Redesigning a minibinder against a DUF2730 protein

The target was a DUF2730 domain-containing protein from Zoogloeaceae, with this sequence: MDPKELQTWLSIINTVVIWAVAIYTWQANRNRVTNERISSLQGSLNARIESIGTDMDRRLDTHADRLSRVEKDLEHAPTHEDLKRLHARIDDLAGGIRGLEGEFKGANHTLQLIHGYLLQGKQ

The starting design was a 69-residue minibinder: SEEEDEEERERKIRRLRKVAEFLKNFAAFVASMLKENPDGPIAPLLRVYKRLAIKFRAFIQRLIRILES

The site was helical and largely hydrophobic. The binder's first helix ran along target Ile97, Phe104, Leu111 and His115. Its second also reached Ile97 and Phe104, along with target Met56, Leu60 and Leu67, and formed salt bridges to target Asp57, Asp61 and Glu71. All structures here were modeled, and every binding outcome is a prediction drawn from them, not a measurement. Substitutions always refer to the binder, and each variant was built on and compared with the current lead, initially the starting design.

The first variant, R9P with L45I, left predicted affinity about the same and was not kept. Binder Pro9 gave up the arginine's contact with target His87. On the second helix, Ile45 still touched target Ile49 but no longer Val17. Neither lost contact appeared essential.

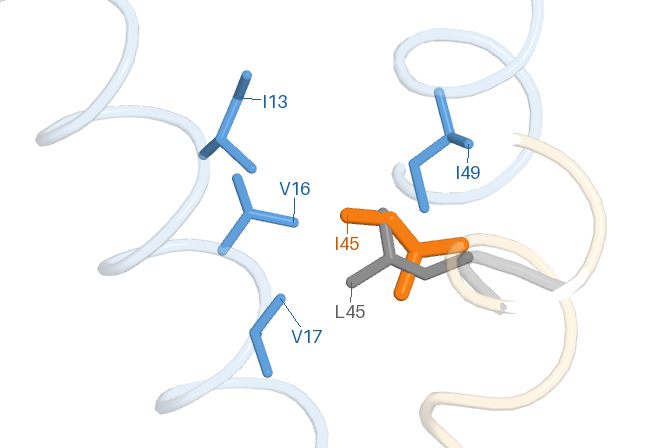
L45I near target Val17 and Ile49, with the old side chain in gray, the new one in orange and target residues in blue, as in all close-ups. In every panel, a dashed line is a polar contact in that particular model; only those that persist from model to model count as bonds in the text.

F56R with R62Y was predicted to bind far worse, and no reliable complex emerged. Binder Phe56 had nestled among target Leu60, Ile97, Leu100 and Phe104, an unlikely home for a charge. Tyrosine at 62 also could not replace the arginine's salt bridge to target Glu71.

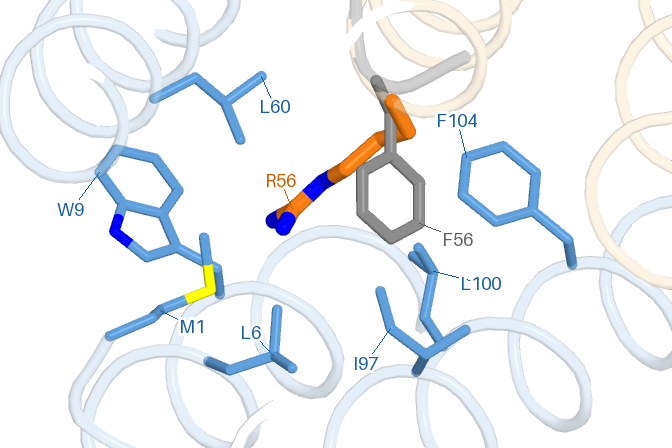
F56R with target Leu60, Ile97, Leu100 and Phe104.

F26E and L63Y together underperformed badly in silico, leaving the binder's placement uncertain. Binder Phe26 had covered target Phe104, Ala107, Asn108 and Leu111, where a carboxylate would probably be costly to bury. Tyrosine may also have crowded the spot binder Leu63 occupied against target Leu67 and Ile90.

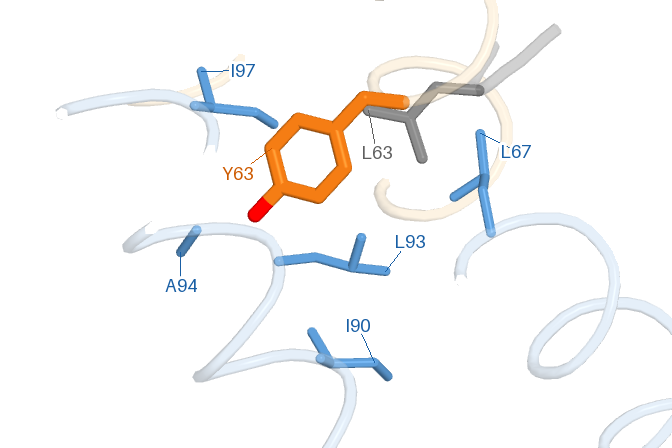
L63Y beside target Leu67, Ile90 and Ile97.

Combining L16D, F29P and G40S was predicted to destabilize the complex severely. No trustworthy model resulted, but aspartate replaced a leucine that had rested on target Ile97. Proline removed a ring lying on target Leu111, Gln112 and His115 and probably disrupted the first helix. The binder's loop residue Gly40 had made no steady contact.

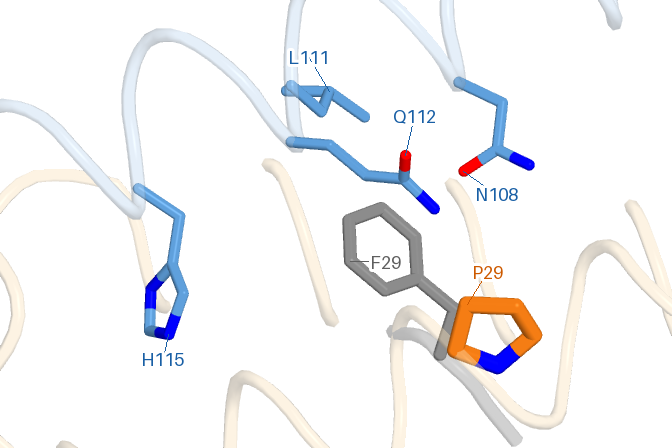
F29P facing target Leu111, Gln112 and His115.

With P41Y and F56L, predicted affinity was essentially unchanged, and the lead stayed. Binder Tyr41 retained the loop's contact with target Tyr24 and added Gln42. Leu56 held on to target Leu100 and Phe104 while losing Leu60 and Ile97, suggesting that a smaller hydrophobic side chain could serve here.

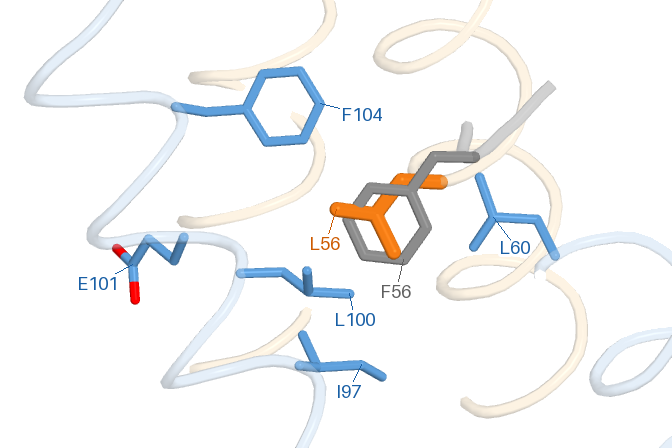
F56L among target Leu60, Ile97, Leu100 and Phe104.

Predicted affinity was much lower for L23K with L52Q, which gave no dependable bound structure. Both binder leucines had touched target Phe104, and Leu52 also met Met56. Bringing a charge and an amide to this greasy surface probably carried a desolvation cost.

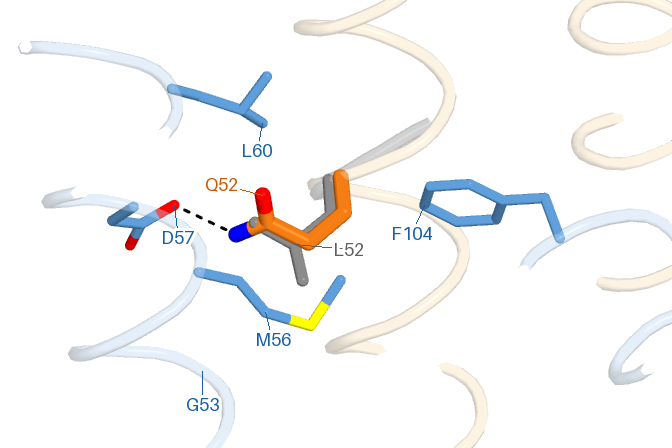
L52Q near target Met56 and Phe104.

R15H plus V30P was predicted to bind much worse. Binder His15 traded a salt bridge to target Glu101 for a hydrogen bond and leaned on target Arg98. Val30 had only grazed target Leu111, so any harm from proline more likely came from distorting the binder's first helix.

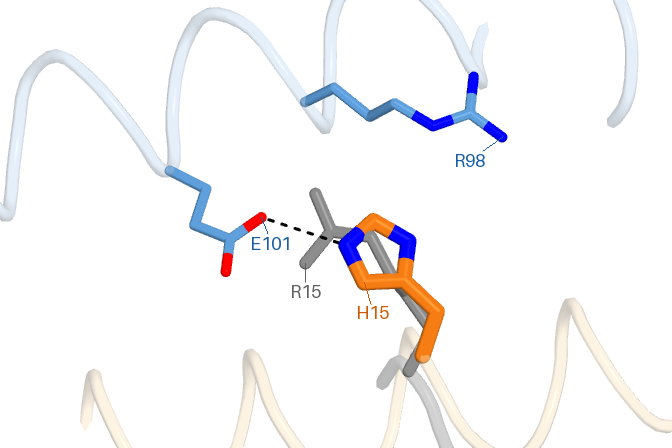
R15H with target Arg98 and Glu101.

The variant carrying F29Q and Y49L strongly underperformed in silico. Binder Gln29 hydrogen-bonded to target Asn108 but surrendered the ring's packing on Leu111, Gln112 and His115. Binder Tyr49 had rested on target Ile13 and Ala107, whereas leucine merely brushed its neighbors, perhaps leaving the space underfilled.

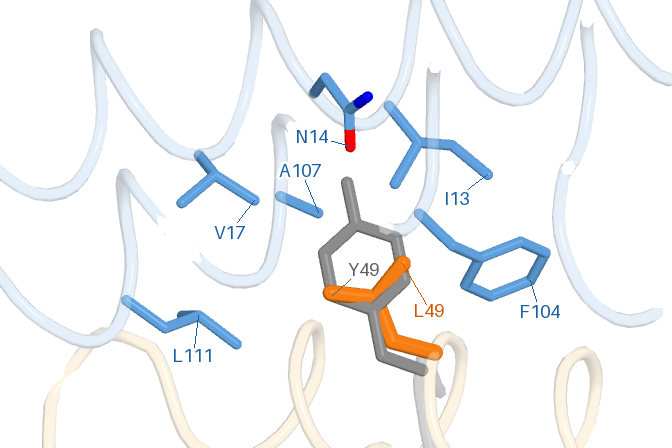
Y49L among target Ile13, Phe104, Ala107 and Leu111.

M33Y, G40F and Y49F together were predicted to bind about as well as the lead and were not adopted. Binder Phe49 settled against target Trp19, Ile49, Gly53, Met56 and Phe104, suggesting that the hydroxyl was dispensable. Binder Tyr33 added target Leu118 to its His115 contact, and Phe40 reached target Ile23 and Trp26. Losses elsewhere, including binder Glu36's hydrogen bond to target His115, may have offset these gains.

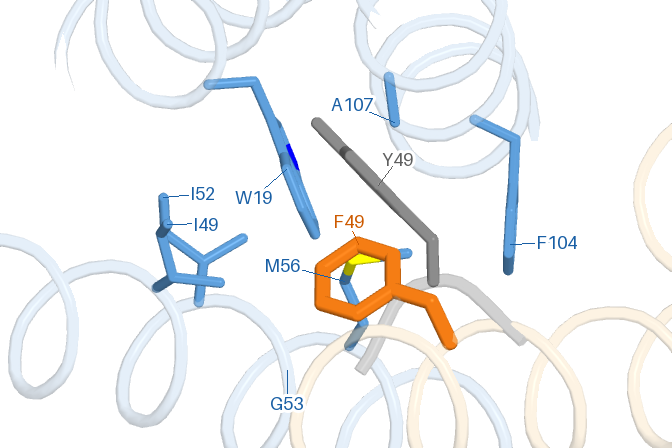
Y49F with target Trp19, Ile49, Met56 and Phe104.

F26I with F56S was predicted to destabilize the complex greatly, and the binder found no convincing position. Both binder rings had flanked target Phe104. Isoleucine is hydrophobic but probably could not span the same surface, and serine would leave the hollow by target Ile97 and Leu100 largely empty.

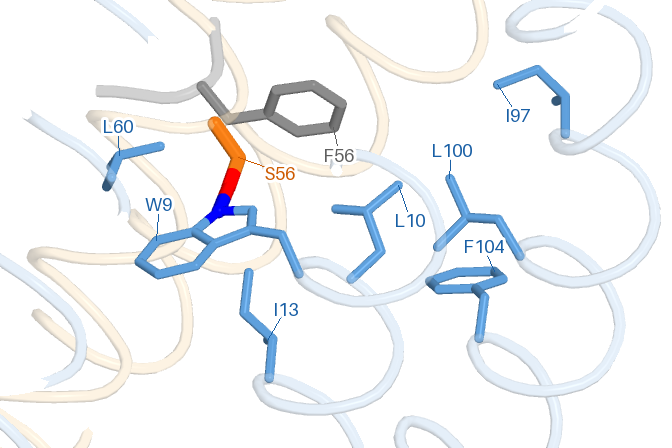
F56S with target Leu60, Ile97, Leu100 and Phe104.

For E8D, R51S and L52F, predicted affinity was lower. Binder Asp8 escaped the glutamate's close approach to like-charged target Asp91, but Ser51 forfeited the salt bridge to target Asp57. Binder Phe52 met target Met56 and Phe104 just as leucine had, so its bulk brought no new partner.

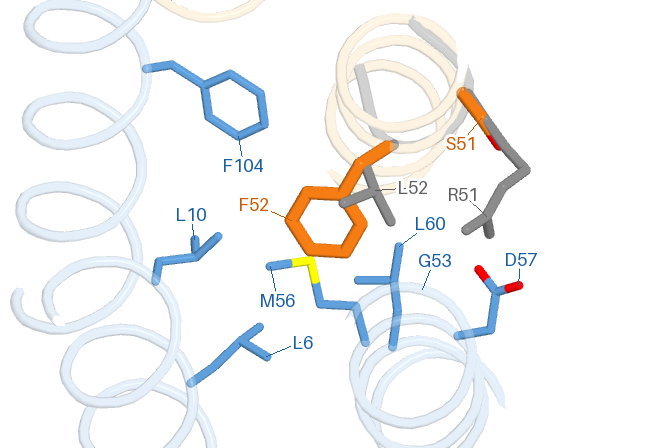
L52F and R51S near target Met56, Asp57 and Phe104.

Y49L paired with F59R was predicted to bind far worse. Binder Leu49 again made only glancing contacts. Arg59 hydrogen-bonded to the backbone of target Leu60 and still touched Leu67, but lost the phenylalanine's packing on His63, Ala64 and Ile97. Both designs containing Leu49 had now fared poorly, though neither tested it alone.

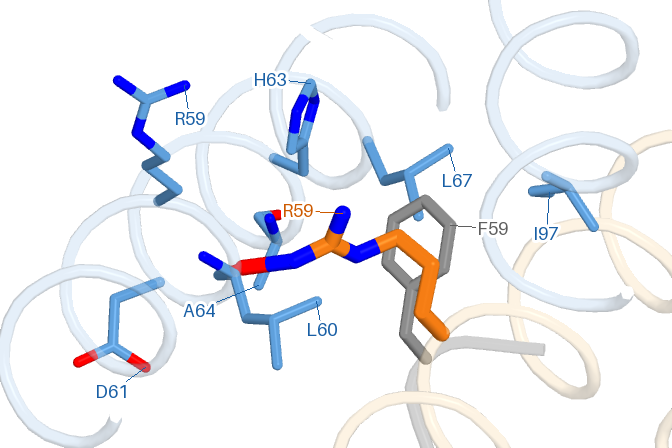
F59R beside target Leu60, His63, Ala64 and Leu67.

Y49E with A53F underperformed by a wide margin in silico and yielded no credible complex. Glutamate put a charge where the binder's tyrosine had met nonpolar target residues. Binder Ala53 had sat directly against target Phe104, probably with little room for a ring.

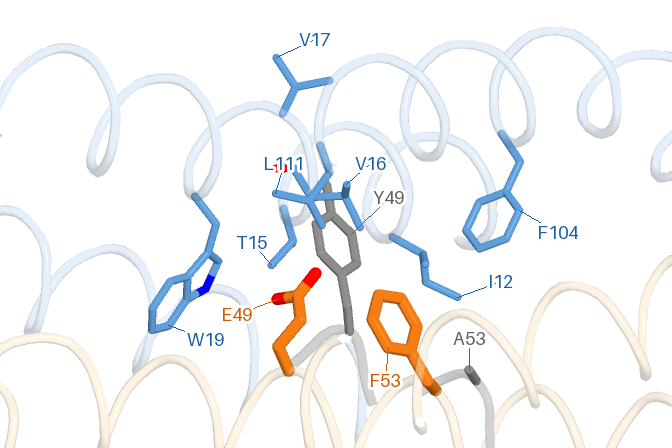
Y49E and A53F near target Trp19, Phe104 and Leu111.

F29D with L52G was predicted to bind better and became the current lead. Binder Asp29 exchanged the ring's packing for a hydrogen bond to target Gln112, while binder Met33 picked up target Leu111 and Gln112. Gly52 scarcely touched target Met56, Leu60 and Phe104. Removing that side chain may have let the helices settle differently, but the contacts do not readily explain the gain.

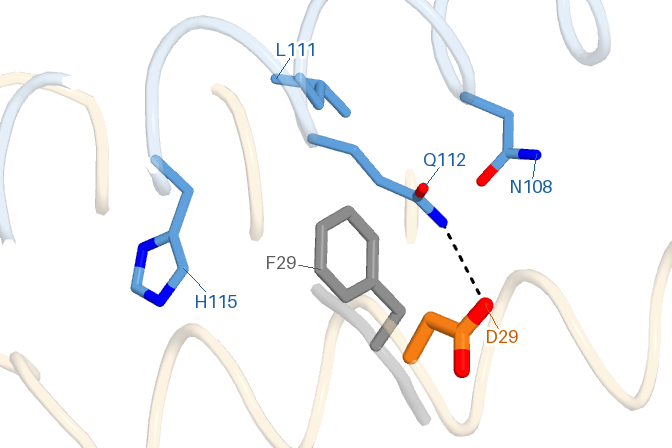
F29D with target Leu111, Gln112 and His115.

On that background, V19I and K55R were predicted to stabilize the complex, and both were carried forward. Binder Ile19 lay against target Glu101 as valine had. Arg55 preserved the lysine's salt bridges to target Asp57 and Asp61 and its contact with Leu60. Guanidinium may bridge the carboxylates more effectively, though the pairing prevents assigning credit. Binder Asp29 meanwhile lost its hydrogen bond.

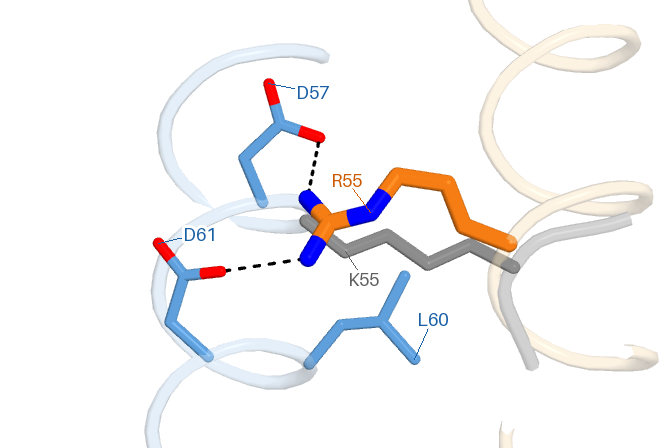
K55R with target Asp57, Leu60 and Asp61.

Next, D29F, F59L and I60V outperformed the current lead in silico and replaced it. The restored binder Phe29 again covered target Leu111, Gln112 and His115, where aspartate had been barely engaged. Binder Leu59 made a more compact contact, on target Leu60 and Ala64, and Val60 only skimmed target Ile97. The recovered packing is a plausible contributor, but it was not isolated.

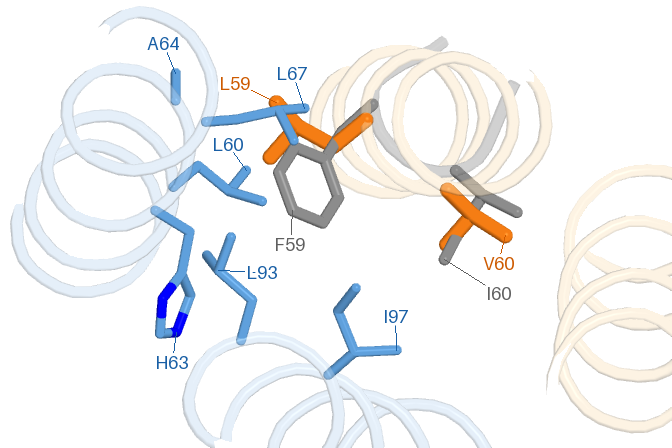
F59L and I60V near target Leu60, Ala64 and Ile97.

F26Y with R51K was predicted to bind worse. Binder Tyr26 kept target Phe104, Asn108 and Leu111 but lost Ala107, while Lys51 maintained the salt bridge to target Asp57. The hydroxyl may have fitted poorly, or lysine may have paired less well; these small contact changes do not settle it.

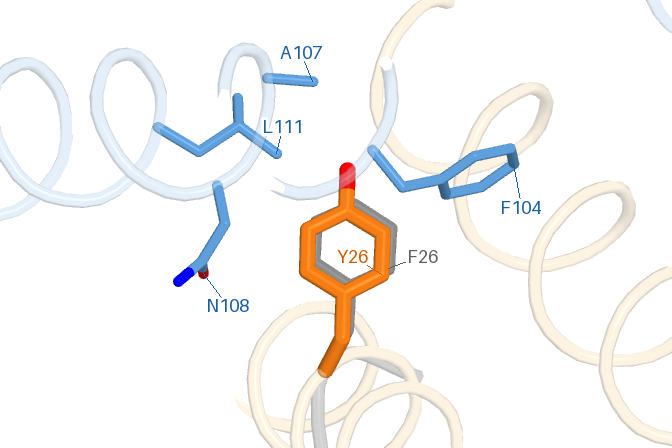
F26Y against target Phe104, Ala107, Asn108 and Leu111.

Predicted affinity was lower with F29E and R51L. Binder Glu29 hydrogen-bonded to target Gln112 in place of the ring's packing, and Leu51 abandoned target Asp57. Since aspartate at 29 had made the same exchange in an improved design, the missing salt bridge is a reasonable suspect.

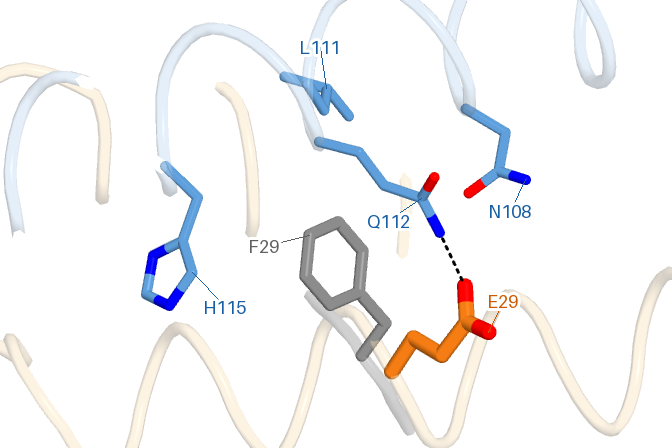
F29E near target Leu111, Gln112 and His115.

F26Q with F29H was predicted to destabilize the complex markedly. Binder Gln26 hydrogen-bonded to target Asn108 but no longer covered Phe104, Ala107 or Leu111, and His29 found no lasting partner. The new hydrogen bond apparently could not repay so much lost hydrophobic packing.

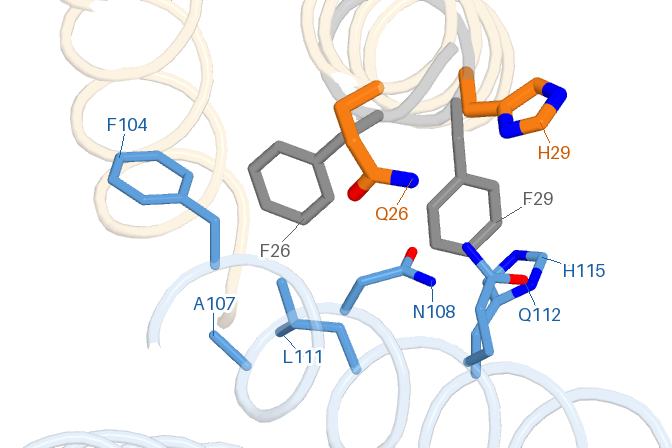
F26Q and F29H with target Phe104, Asn108, Leu111 and His115.

The best design overall carried V19I, L52G, K55R, F59L and I60V, with position 29 back at phenylalanine. It was predicted to bind far better than the start, through a confidently modeled interface. Its sequence was: SEEEDEEERERKIRRLRKIAEFLKNFAAFVASMLKENPDGPIAPLLRVYKRGAIRFRALVQRLIRILES

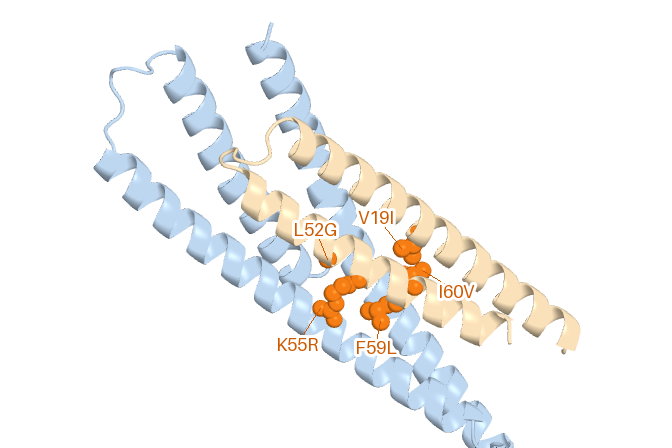
The whole final complex, with the target in pale blue, the binder in pale orange and side chains that differ from the start as orange spheres.

Taken together, the predictions favor hydrophobic cover around target Phe104, extending to Ile97 and Leu111. That means phenylalanine at binder position 26, phenylalanine or leucine at 56, and tyrosine or phenylalanine at 49, supported by Leu16, Leu23 and Ala53. Glycine at 52 and leucine at 59 featured in improved designs, so more bulk was not always preferred. Phenylalanine at 29 covered target Leu111 and His115, although aspartate was tolerated there in one background.

Along the target's acidic edge, the models favor arginines at binder positions 51, 55 and 62, paired with target Asp57, Asp61 and Glu71. They argue against charged or polar replacements at binder 23, 26, 49 and 56, against giving up Arg51, and against proline in the middle of the first helix. Because every variant combined substitutions, each of these preferences remains an inference.